Our target is the capsid protein of Faba bean necrotic yellows virus. The site lies mostly along its beta strands, where hydrophobic side chains sit among polar and charged ones.

Here is the target sequence: MASKWNWSGTKGRRTPRRPYGRPYKSSVPTTRVVVHQSAVLKKDEVVGTEIKPEGDVARYKMKKVMLTCTLRMAPGELVNYLIVKCNSPISSWSAAFTSPALLVKESCQDMITIIAKGKVESNGVAGTDCTKSFNRFIKLGAGITQTQHLYVVLYTSVALKAVLEHRVYVEV

We start from this 64-residue minibinder: HHYYVDMSPEAQEAMNLLRQIPPSEYSPEIIRVIDRIMSMDDDEPDEAWNALFDELIEVIRAEQ

Co-folded model of the target and the binder:
């Protein structure tokens, strides 16, 4: 097997050698800046936010996402989350997802693909750190295009503040 | 199906370590390795992916 990126000669066994941080493909316009989004969520609310490239990029495929959501939680509180791909924009989160489990409602099952799900529970005691987080790195395969939507959807059992930060790699 | 989550032990460990650091506080070295991971060709073998996640782990741990 031959390698395209050989920084030093190799014999016998062949493996690709590439510099760290150098892409193997032609350069693409990318939105890799951490995008900070914050929201104050109400008790028992289902709310989503869209992950998309920053700026006026008209055509793209999102190929990778790295995201972190930071939550200010009291002990005994619950956040459920989904990361979803949608073929159409969601205009009402509660019309698309159940509370508290974030199941996709039947009327929306054809347009929504679940990419990842999880929960965050605060099991601490009074006076403990109430900041919790989740983070994900996701390869999106063929990519999510400008005609599709990538959402992070949260359910929260109490009013809380969430901060979502993400990096997105795109191809044009 | 073509969607993935962070699956390898190296990727999971790196993401667990990153969870402890606010993204606004990532060092330039952490950001550089993250950018390399994000720019990597999807077709690269698992060994190449794991090497970058190992580097990320090493950088984070060196700064703790």
């Amino acid at each position: 097997m031959a390698s395209k990126w050989n920084w030093s000669g190799t014999k016998g066994r062949r493996t690709p050698r590439r510099p760290y941080g150098r892409p193997y493909k032609s350069s693409v316009p990318t939105t890799r800046v951490v995008v900070h989004q914050s929201a104050v969520l109400k008790k028992d609310e289902v709310v989503g936010t869209e992950i998309k490239p920053e700026g006026d990029v008209a055509r793209y495929k999102m190929k990778k996402v790295m995201l972190t959501c930071t939550l200010r939680m009291a002990p005994g509180e619950l956040v459920n989350y989904l990361i979803v791909k949608c073929n159409s924009p969601i205009s009402s989160w509660s019309a698309a997802f159940t509370s508290p489990a974030l199941l996709v409602k039947e009327s929306c099952q054809d347009m929504i693909t679940i990419i990842a799900k999880g929960k965050v529970e605060s099991n601490g005691v009074a006076g403990t750190d109430c900041t919790k987080s989740f983070n994900r790195f996701i390869k999106l395969g063929a990519g999510i295009t400008q005609t599709q939507h990538l959402y992070v959807v949260l359910y929260t059992s109490v009013a809380l503040k969430a901060v979502l930060e993400h990096r997105v790699y795109v191809e044009v | 199906h073509h969607y993935y989550v962070d699956m390898s032990p190296e990727a999971q460990e790196a993401m667990n370590l990153l969870r402890q650091i606010p993204p606004s506080e990532y060092s330039p070295e952490i950001i550089r390795v993250i950018d390399r991971i994000m720019s990597m060709d999807d077709d690269e073998p698992d060994e190449a992916w794991n090497a970058l996640f190992d580097e990320l782990i090493e950088v984070i741990r060196a700064e703790q």

Structures are computed, and every verdict on binding comes from a predicted score, not a measurement. Each design mutates the best binder so far, which we call the reference. At the outset, the prediction cannot place the binder reliably on the target.

We begin with H2S in the opening loop, R36A in helix 2 and L52Y in helix 3. The design ranks about level with the start. Its placement is still uncertain, leaving no contacts to interpret, and we keep the reference.

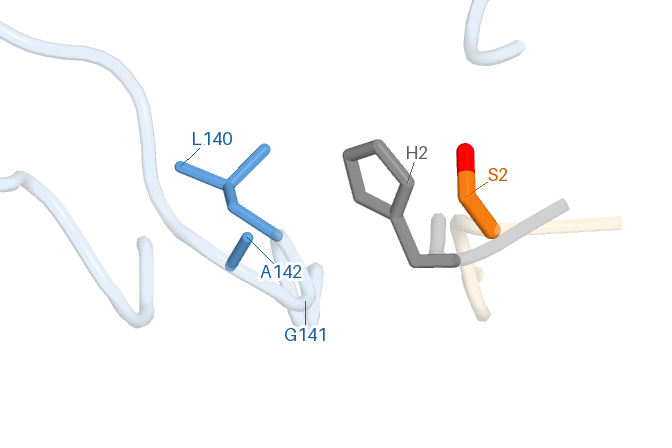
H2S is shown with target L140, G141 and A142, with the old side chain gray, the new one orange and target residues blue. Here and below, any dashes link polar atoms that lie close in one sampled model; the discussion ignores those that don't recur across predictions.

Next come two loop mutations, D6H and E44A. Computed binding hardly moves. Two negative charges disappear, but no dependable pose emerges, so we set the pair aside.

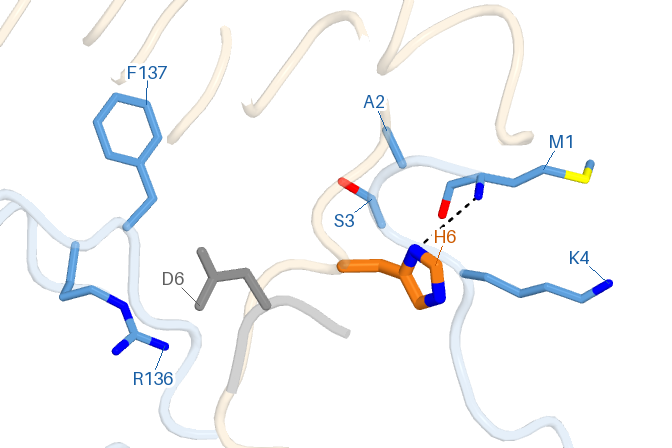
D6H, with target M1 through K4, R136 and F137.

Now take Y3W, in the opening loop. By the score it is roughly a tie. The larger ring leaves the placement unresolved, and the tyrosine stays.

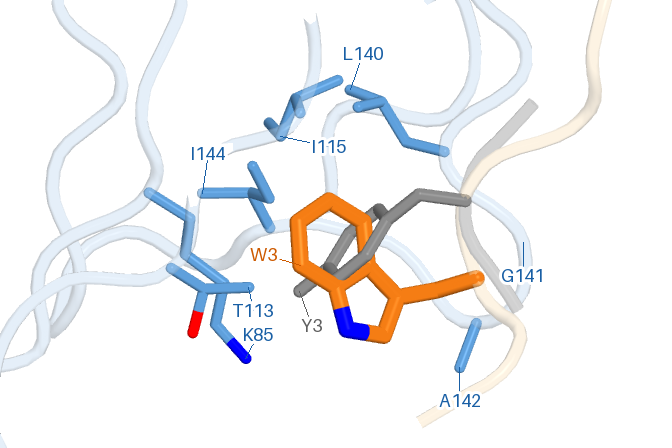
Y3W, with target residues including K85, I115 and L140.

What about E44A alone? It ranks better and becomes the reference. The binder now has a credible pose, although A44 makes no consistent contact with the target. The contacts explain neither the gain nor its absence when D6H is included.

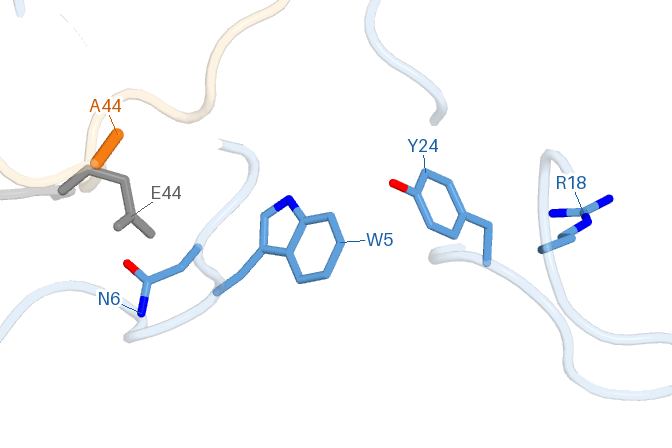
E44A, with target W5, N6, R18 and Y24.

On that background, the loop mutation P23L leaves computed binding about the same. Proline rests against target T68 and E165; leucine also reaches target M66 and H166, and its backbone hydrogen-bonds to E165. But the pose shifts and binder M15 loses contacts with target M66 and N135, perhaps cancelling the gain. We keep proline.

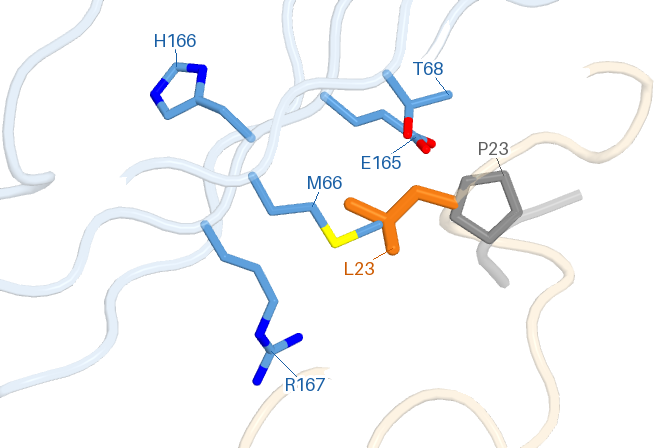
P23L, with target residues including M66, T68 and E165.

In helix 3, we pair A48H with W49E. This design comes out far ahead in the prediction, and both mutations carry forward. Tryptophan lies against target K64, F137 and K139, whereas glutamate stays against K139 and forms a salt bridge with it. H48 only grazes target W7 and R18, where alanine has no lasting contact. As the binder moves, its I37 backbone gains a hydrogen bond to target K64, while its D42 loses a salt bridge there. Pairing an acid with the positive K139 is a plausible explanation, though neither mutation is tested alone.

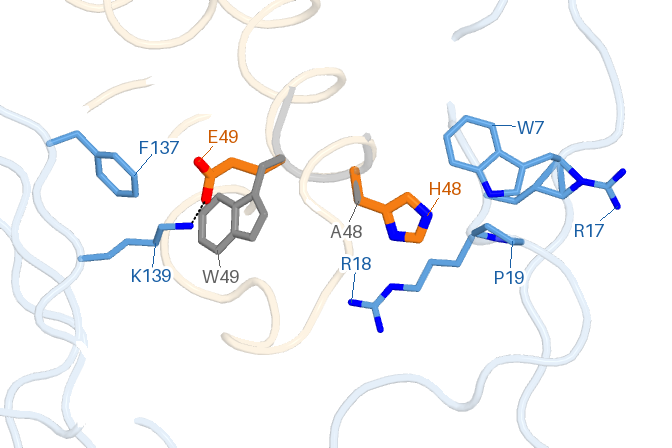
W49E and A48H, with target W7, R18, F137 and K139 and the old binder overlaid on the new pose.

Then we combine D6E, M7W and D41E, all in loops. Computed binding goes down sharply, and we discard them. Tryptophan keeps methionine's contact with target F137, hydrogen-bonds to its backbone and reaches target R136. However, E6 loses a faint contact with R136, and E41 leaves target K25. In the shifted pose, binder M15 separates from target M66 and R136, and binder R19 from target F134. Loosening helix 1 may be the cost, but we cannot blame one mutation.

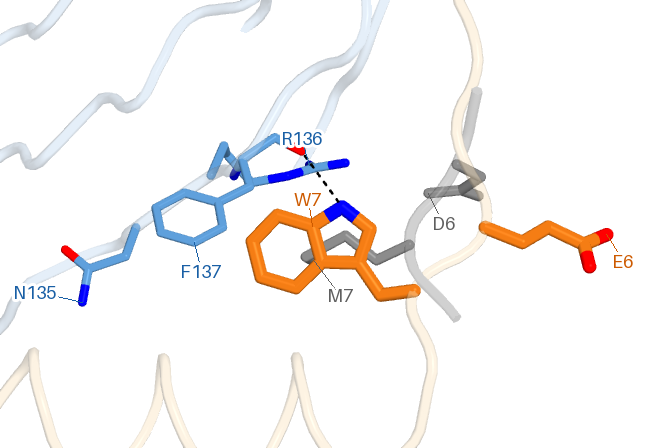
M7W and D6E, with target N135, R136 and F137.

Y3F together with R19N, in helix 1, ranks much like the reference. The ring moves from target K85 to target L140, G141 and A142. Asparagine gives up arginine's packing against target S133 and N135, but hydrogen-bonds to both the backbone and side chain of N135. Meanwhile, binder M15 loses its own bond to N135. It looks like an even trade, and we keep neither mutation.

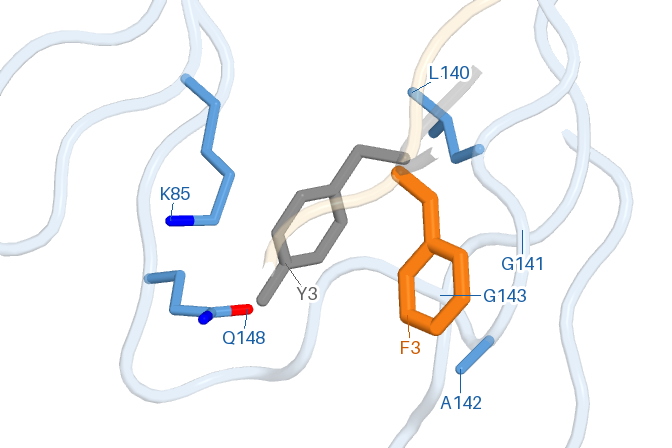
Y3F, with target residues including K85, L140, G141 and A142.

R19N returns, this time with the loop mutations M40L and D42S. The trio is superior by the score and becomes our reference. N19 again bonds to target N135, and position 40 keeps its backbone hydrogen bond to target K64. Binder D42 has a salt bridge with target K63, but also sits near the negative target E171. Neutral serine instead hydrogen-bonds to E171 and nestles against target K63 and Y169. The pose adjusts, adding a hydrogen bond from binder Y26 to target N135 and a salt bridge from binder D46 to target K139. Relief of charge repulsion may contribute, although the credit belongs to the group.

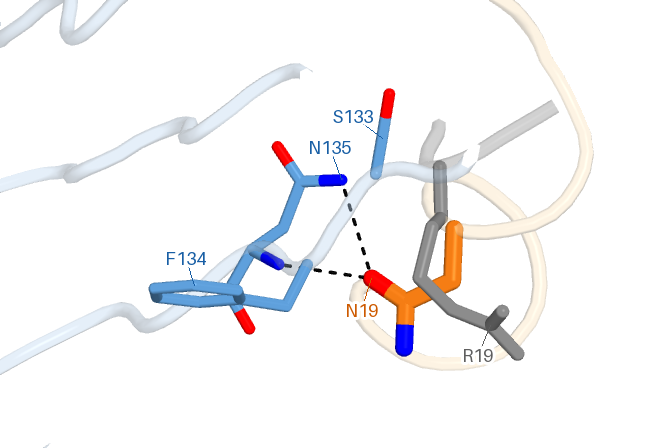
R19N, with target S133, F134 and N135.

Back in the opening loop, Y3F with D6H makes little difference to predicted binding. Tyrosine only brushes target T113, while phenylalanine settles against target T113 and I115 and pairs backbones with target I114. Position 6 stays disengaged. The added contacts bring no evident benefit, so the reference stands.

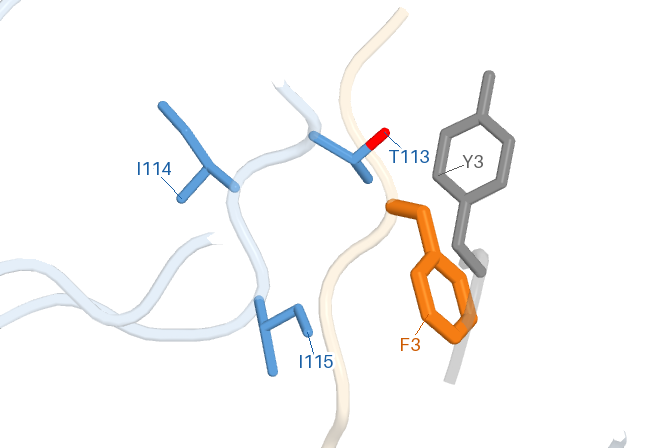
Y3F, with target T113, I114 and I115.

Consider Y4E with E49F. This pair is predicted to weaken binding, and we drop it. Position 4 loses its packing against target I115. Position 49 still touches target F137 and reaches target K64, but surrenders the salt bridge to target K139. The pose also shifts, breaking binder I37's bond to K64. This fits a preference for an acid over an aromatic ring at 49, though Y4E may share the blame.

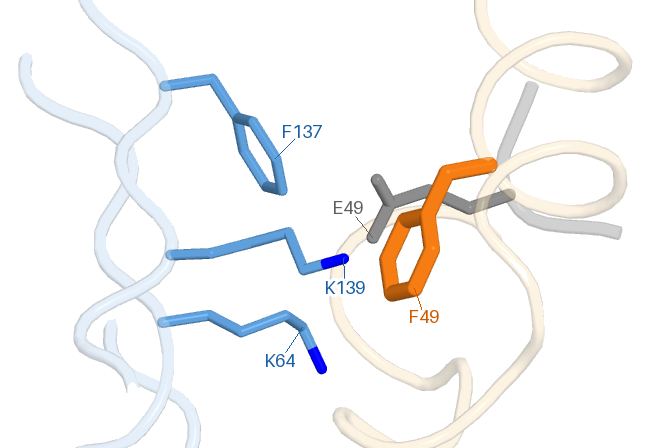
E49F, with target K64, F137 and K139.

Another design groups H2D, Y3F and Y4E. It ranks worse and is not kept. Position 2 stays off the target, F3 reaches target K85, I115 and L140, and E4 lies against target I114 and I115. A charged group probably suits those isoleucines less well than tyrosine does, although Y4E is not isolated here either. Farther away, binder Y26 loses its bond to target N135, and binder S42 its contact with target Y169.

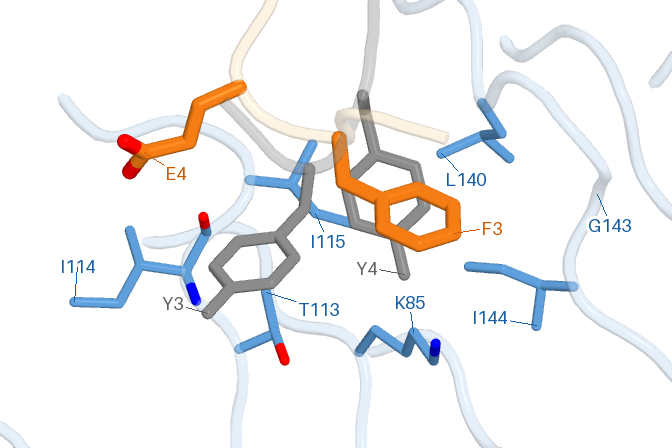
Y3F and Y4E, with target residues including K85, I114, I115 and L140.

With P23V alone, the design falls far behind in the prediction, so proline stays. Valine keeps the contact with target T68 and adds target E165, but the binder shifts: its M7 leaves target F137, and its S42 leaves target K63 and Y169. Leucine is tolerated in an earlier reference, so losing proline is not a sufficient explanation. Perhaps valine's branching next to the backbone suits this loop poorly.

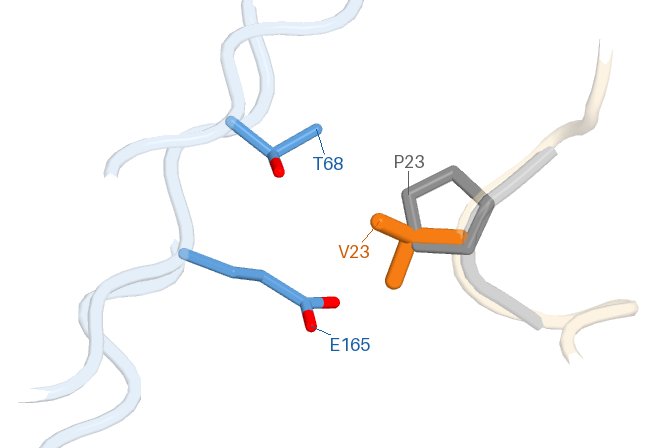
P23V, with target T68 and E165 and the old binder overlaid on the new pose.

Now Y3F comes with D35N, in helix 2. The score is essentially unchanged. F3 spreads beyond target T113 to K85, I115, L140 and I144, while position 35 only skims target T31 and R167, charged or not. Neither mutation is adopted.

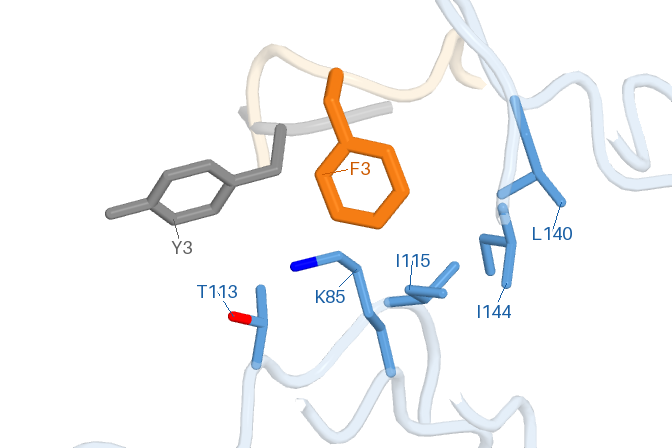
Y3F, with target K85, T113, I115, L140 and I144 and the old binder overlaid on the new pose.

And Y3F by itself? It ranks about even, and the reference holds. A glancing touch on target T113 becomes packing against both T113 and target K85, while binder P23 loses target T68. The ring's partners vary between designs, suggesting that it is not a firm anchor.

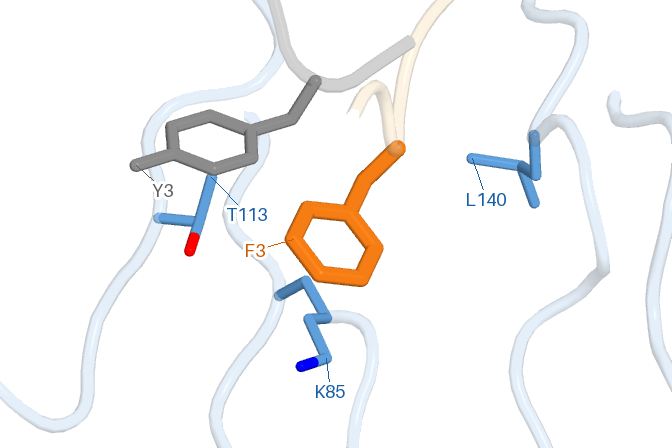
Y3F, with target K85, T113 and L140.

The best design overall therefore carries R19N, M40L, D42S, E44A, A48H and W49E. It ranks far better than the start, and its interface is predicted with confidence.

Here is its sequence: HHYYVDMSPEAQEAMNLLNQIPPSEYSPEIIRVIDRIMSLDSDAPDEHENALFDELIEVIRAEQ

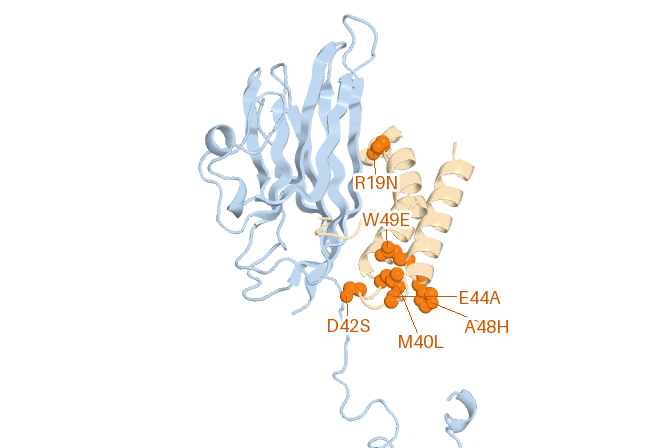
The whole final complex, with the target pale blue, the binder pale orange and side chains that differ from the start as orange spheres.

So what does this target want? The predictions favor a hydrophobic center, with binder M7, M15, I34, I37, M38 and F53 covering the region around target M66 and F137. Backbone hydrogen bonds flank it, from binder V5 to target K139 and from binder I37 and L40 to target K64.

Around that center, they favor matched polar groups: acids at binder positions 46 and 49 for target K139, hydrogen-bonding side chains at 19 and 26 for target N135, and a small neutral hydroxyl at 42 beside target E171. These preferences are inferred from contacts and grouped mutations. Alanine at binder position 44 helps alone, for reasons the contacts leave open.

On the binder, the predictions argue against valine at 23 and the combination of D6E, M7W and D41E, and more tentatively against an acid at 4 or an aromatic ring at 49. Extra contacts at position 3 earn no clear reward, so weigh each new contact against what the rest of the interface gives up.